Designing a minibinder for an anti-sigma factor antagonist

The starting design is a 94-residue minibinder that lays its second and third helices against a largely helical face of the target, an anti-sigma factor antagonist from Bacillaceae. Every structure and binding effect here is a computed prediction, and none of these binders has been made or assayed.

Target sequence: MSLTIDMLKEGSQMTLYVKGVLDISTTKILDQTLEEIGNIDQLVVDLEGLEFIDSTGVGSIINAIRLSEKQKCKLKLQGMNPMIHDIFDTLGVYYILETVQKEIV

Starting design: RSKEEILELAEEIEEKLEEIEDGSDDPRAKRIIRLFLDFVVDFVRDAENNPDGGGISEIDKIILEAMLRRVEKFLDKKDYEELKELVEKFLEAN

Modelled complex:
Amino acid sequence: MSLTIDMLKEGSQMTLYVKGVLDISTTKILDQTLEEIGNIDQLVVDLEGLEFIDSTGVGSIINAIRLSEKQKCKLKLQGMNPMIHDIFDTLGVYYILETVQKEIV
Amino acid sequence: RSKEEILELAEEIEEKLEEIEDGSDDPRAKRIIRLFLDFVVDFVRDAENNPDGGGISEIDKIILEAMLRRVEKFLDKKDYEELKELVEKFLEAN
């Protein structure tokens, strides 16, 4: 089980392409990457390459949402396959994201 | 409400969630409960390590409410109502 994250900075936007498995053994990779992004206006987390996520992995996504509010940057999640989409909807990730992003504005 | 009272409520929520997790055979329920439990444990740890910290942040209230809402369909009524009462007291204290 492994996770890789490719970073693409375009002006004040950073895109993280998250690939592989996001679980208890790999969440620290994402958490550490989030600490390294610096000051940006928009963070995009692309999950097209994400193959599996457990509850600990969802916690890391929620931590990204918390970071976006703390740094006053906008967060976008994209690339969720139907399984990941259903998990995020069931666990309330989209509700949290939408509510948090309103408070940034 | 005092910071000690807020932490005491959070610890009661933690204990209830551990009890529910131990008693559940439903993998979907365990997933939501583990997420909820991890959030509460992190809150208690952060509050203990931050002597000048305030109560729960607005973002943390949103997260906690979302988790409570999502857990309802996976718990029997007694467990849900007990957990809901604890969470509502916790949110009102902050």

On the binder's second helix, R31, I32 and L35 gather around target L91. On the third, I59, I62, I63, A66 and R70 cover a patch that includes target G92, Y95, I96 and V100, while D60 forms a salt bridge with target R66. Each trial alters the working design, the best binder so far, and is compared with it.

What does D to M at position 60 do? It is predicted to weaken binding. Methionine cannot replace the aspartate's salt bridge with target R66, a likely cause, although the variant has no reliable modelled pose.

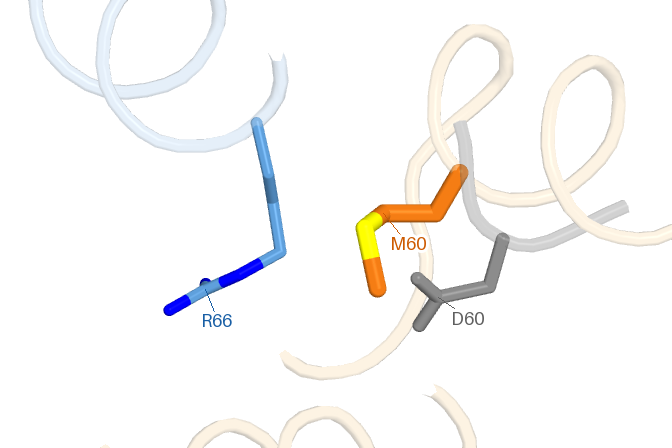
D to M at binder position 60 beside target R66, with the old side chain gray, the new one orange and target residues blue. Dashes in these pictures mark polar contacts in a single prediction; the description keeps to bonds found in a majority of the models.

How do L to V at position 35, E to D at 58 and I to M at 63 fare together? Predicted affinity decreases. Binder L35 and I63 both rest against target I62, while E58 has no lasting contact. Two packing residues change at once and the new pose is uncertain, so no single substitution can be blamed.

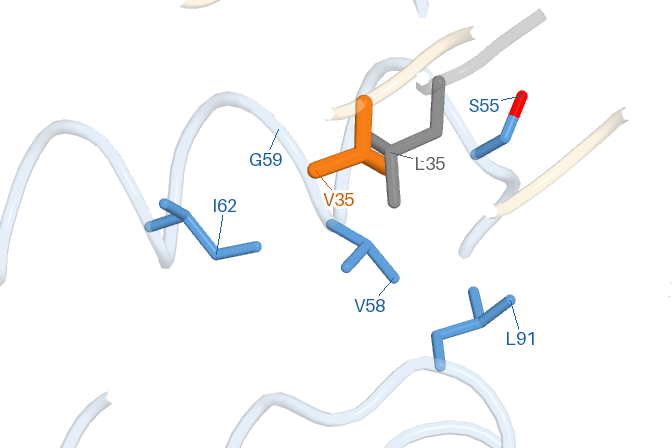
L to V at binder position 35, with target S55, V58, I62 and L91.

What about I to Y at position 63 with M to F at 67? The pair is predicted to weaken binding. Binder I63 fits against target I62, R66 and I96, and M67 grazes target I62. Two aromatic rings may crowd this spot, but no dependable pose confirms it.

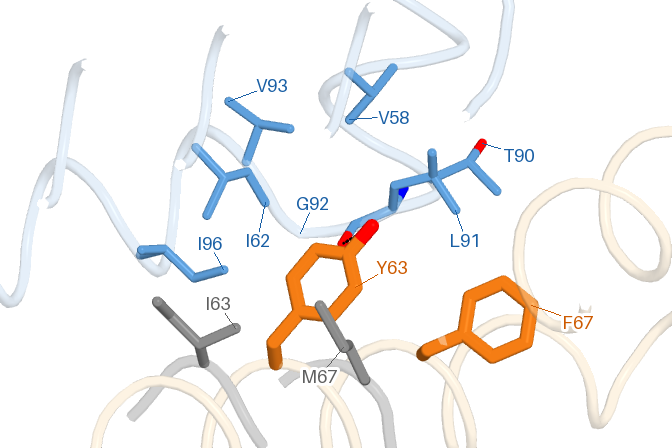
I to Y at binder position 63 and M to F at 67, near target I62, L91 and I96.

What follows from E to K at position 58 with I to V at 63? Predicted affinity is about the same, and the starting design stays. The lysine gains a salt bridge with target E103, while the shorter valine keeps target I96 but loses I62 and R66. Gain and loss may cancel.

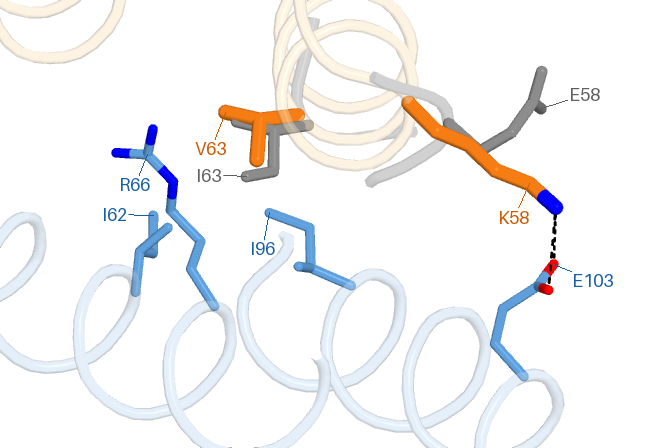
I to V at binder position 63 and E to K at 58, with target I62, R66, I96 and E103.

What is the effect of A to Y at position 66 with R to Y at 70? Predicted affinity falls. The alanine sits against target Y95 and I96, and the arginine against L91 and G92. A ring may not fit where a methyl group did, though the variant's placement is unresolved.

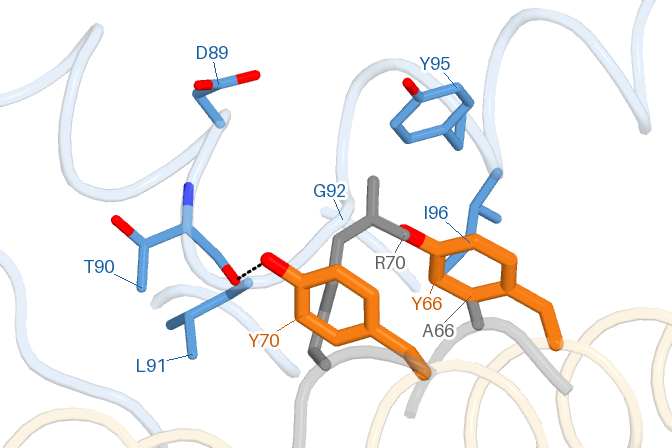
A to Y at binder position 66 and R to Y at 70, near target L91, G92, Y95 and I96.

What comes of R to V at position 31, I to Y at 62 and R to I at 69? The set is predicted to weaken binding. The original residues touch target L91, T99 and, lightly, Y95, respectively. Without a trustworthy new pose, the contacts cannot explain the decline.

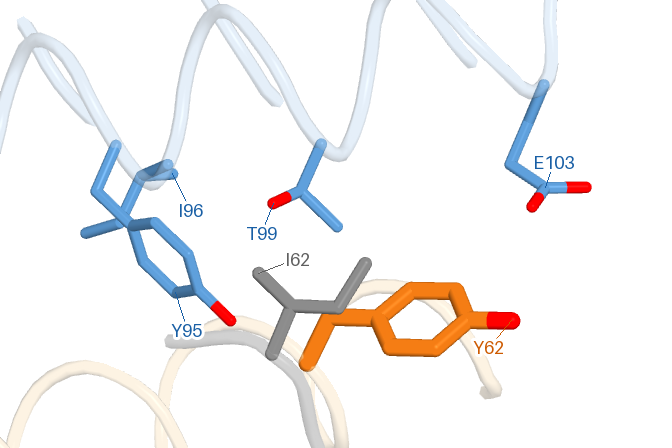
I to Y at binder position 62, with target Y95, I96, T99 and E103.

What does F to L at position 43 do? It is predicted to strengthen binding, and it enters the working design. The phenylalanine has no steady target contact, and the leucine only brushes target R66. However, binder F39 now packs against R66 and binder D46 forms a salt bridge with it, while binder L35 loses target I62. The smaller side chain may help indirectly, by letting its neighbours settle around the arginine.

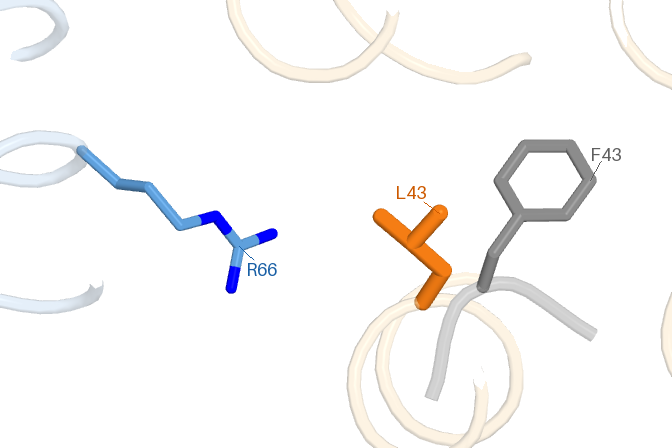
F to L at binder position 43, with target R66.

How does D to Y at position 42 fare? Predicted affinity decreases. The aspartate lies lightly against target N63 and R66, whereas the tyrosine packs against R66 and hydrogen-bonds to it. Binder R28 gains contacts with target D86 and T90, but the salt bridge from binder D46 to R66 disappears. In this setting, that loss may outweigh the additions.

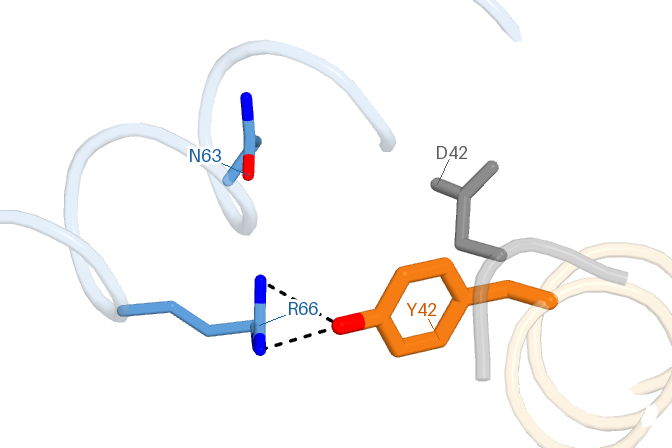
D to Y at binder position 42, with target N63 and R66.

And R to Q at position 70? Predicted affinity holds roughly level, so the arginine stays. Glutamine keeps the contact with target G92 and adds a hydrogen bond to the backbone of target T90, suggesting that a positive charge is dispensable here.

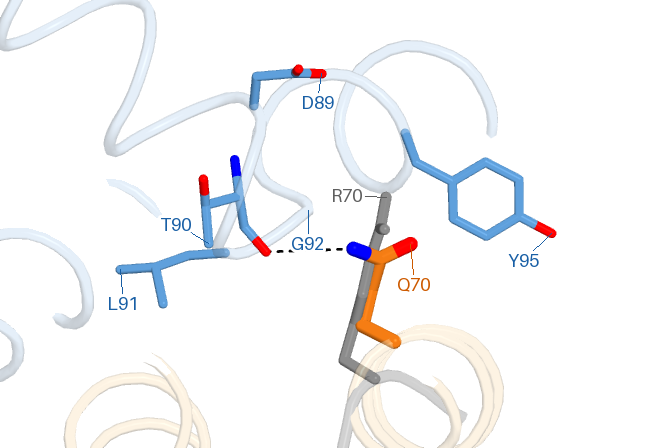
R to Q at binder position 70, near target T90, G92 and Y95.

What happens with L to G at position 35, D to N at 60 and I to F at 63? They are predicted to weaken binding greatly. Glycine removes the side chain lying against target V58 and L91 and tends to destabilize helices. Asparagine drops the charge paired with target R66, and phenylalanine adds bulk beside target I62 and I96. Any could contribute, since no clear pose emerges.

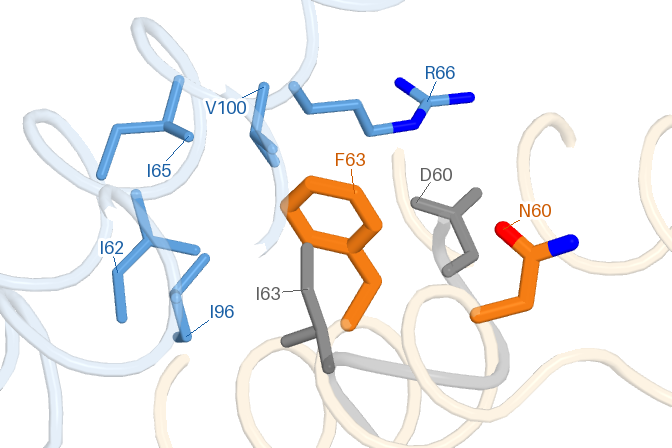
I to F at binder position 63 and D to N at 60, near target I62, R66 and I96.

What does I to L at position 32 do? Predicted affinity scarcely moves, and the isoleucine is retained. Both isomers pack against target L91, which seems to accept either shape. A new contact between binder I59 and target E103 brings no evident benefit.

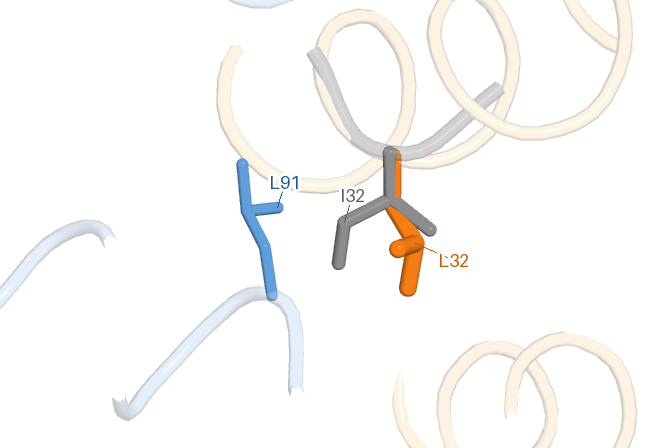
I to L at binder position 32, with target L91.

How about R to L at position 34? Binding is predicted to stay much the same, so R34 remains. The arginine leans on target S55 and the leucine only skims it, implying that this contact contributes little.

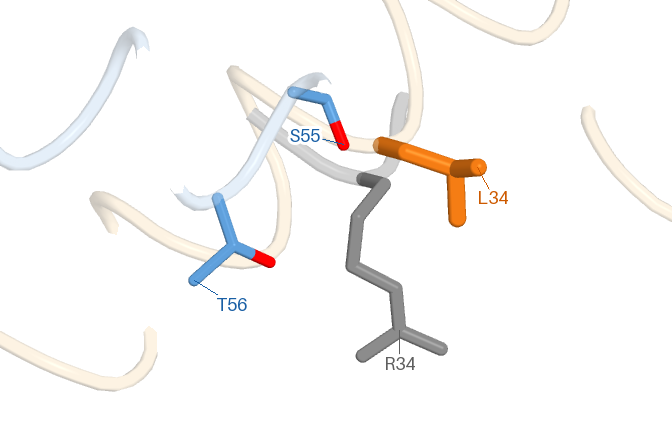
R to L at binder position 34, with target S55 and T56.

What results from I to V at position 59 with R to K at 69? Predicted affinity is essentially unchanged, and neither is adopted. Valine still meets target E69 and V100, and lysine grazes target Y95 as arginine does. Both substitutions preserve the chemistry and the contacts.

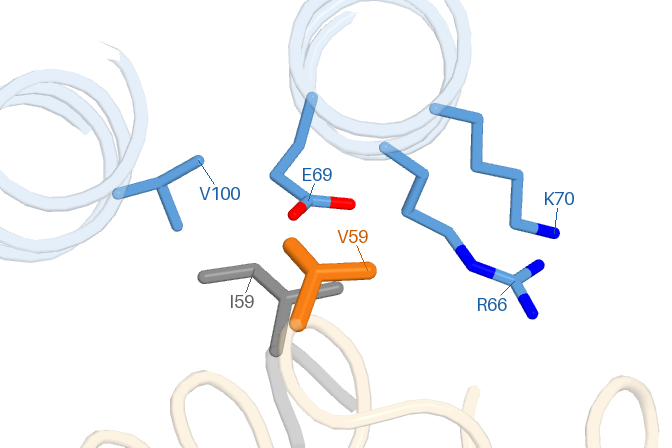
I to V at binder position 59, near target E69 and V100.

What about D to E at position 42, I to R at 59 and R to S at 70? Predicted affinity decreases sharply. The acid near target N63 and R66 lengthens, and the side chain against target G92 shortens. Arginine replaces the isoleucine beside target E69 and V100, bringing positive charge close to target R66 and K70. Repulsion is plausible, but the pose is too uncertain to establish a cause.

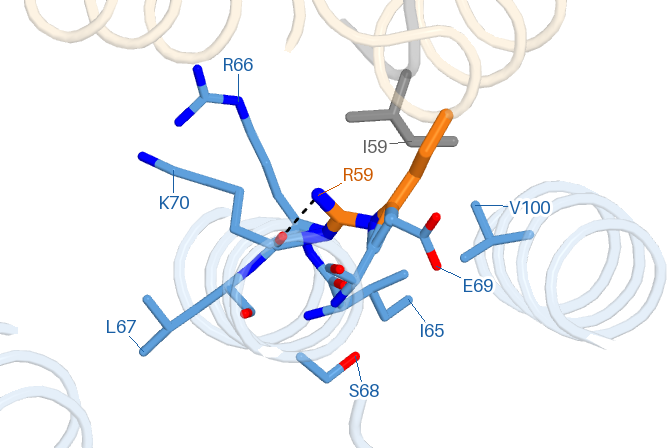
I to R at binder position 59, near target R66, E69, K70 and V100.

What happens when D to V at position 38 accompanies D to Y at 42? The pair is predicted to strengthen binding greatly, and both join the working design. Valine trades the aspartate's hydrogen bond to target T56 for packing against it. The tyrosine now hydrogen-bonds to target D31 and lies along G59, S60 and N63, instead of engaging R66. Binder D46 adds a salt bridge with target K70, and binder R31 a backbone hydrogen bond with target S55. Since the tyrosine alone lowers predicted affinity, the valine makes the difference, perhaps by letting the helix sit where the ring fits. Valine is never tried alone.

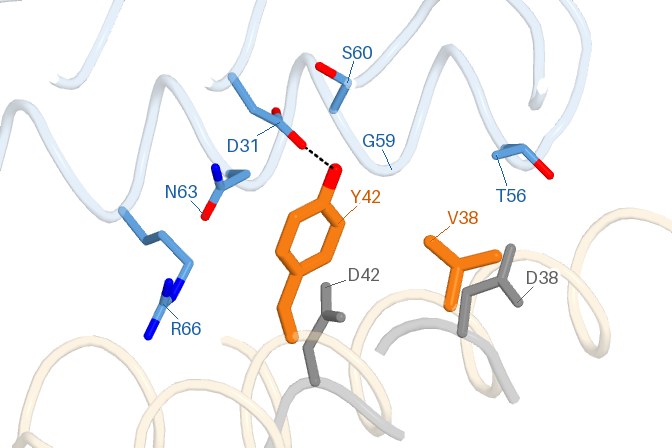
D to Y at binder position 42 and D to V at 38, with target D31, T56, G59, S60 and N63.

How do R to A at position 31, L to V at 35 and R to Q at 70 fare? Predicted affinity increases, and all three are kept. Alanine retains the backbone hydrogen bond with target S55 and packs against L91. Valine keeps target V58 and L91 and adds S55. Glutamine rests on target G92 and Y95, giving up the arginine's hydrogen bonds to the backbone of D89 and T90. Binder V38 moves from target T56 to G59, which Y42 leaves. Smaller side chains may allow a closer fit, but none earns individual credit: Q70 alone is neutral in an earlier design, and V35 also appears in an unfavorable combination.

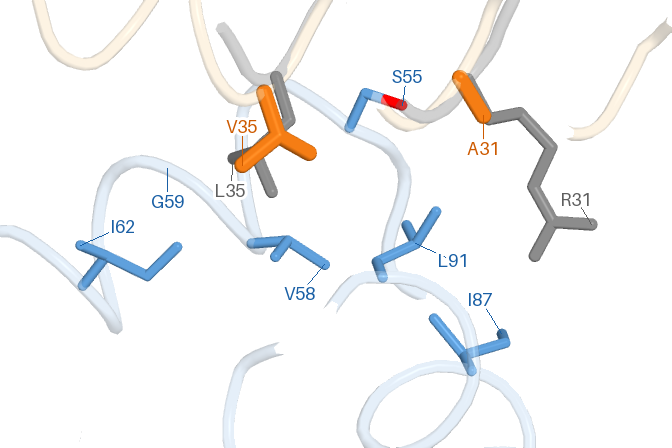
L to V at binder position 35 and R to A at 31, near target S55, V58 and L91.

This design is the best overall, with a confidently modelled interface and far higher predicted affinity than the start. It carries the substitutions A31, V35, V38, Y42, L43 and Q70.

Final design: RSKEEILELAEEIEEKLEEIEDGSDDPRAKAIIRVFLVFVVYLVRDAENNPDGGGISEIDKIILEAMLRQVEKFLDKKDYEELKELVEKFLEAN

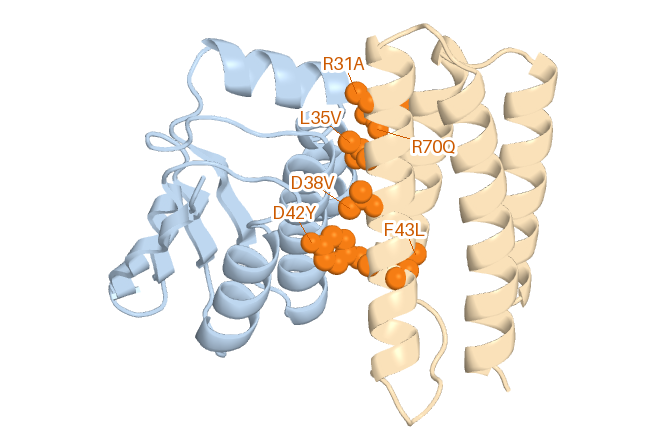
The final complex, with the target pale blue, the binder pale orange and side chains that differ from the start as orange spheres.

On the binder's second helix, the predictions favor compact nonpolar residues at 31, 32 and 35 around target L91, and valine at 38 paired with a tyrosine at 42 that reaches target D31. They also favor leucine at 43, with F39 packing against target R66 and acids at 46 and 60 matching its charge.

On the third helix, they favor keeping branched aliphatic residues at 59, 62 and 63, alanine at 66 against target Y95, and glutamine or arginine at 70 beside target G92. They argue against removing the charge at 60 or adding Y42 without V38. Aromatic rings at 62, 63, 66, 67 or 70, glycine at 35 and arginine at 59 also look unpromising, though these are tried only in combinations.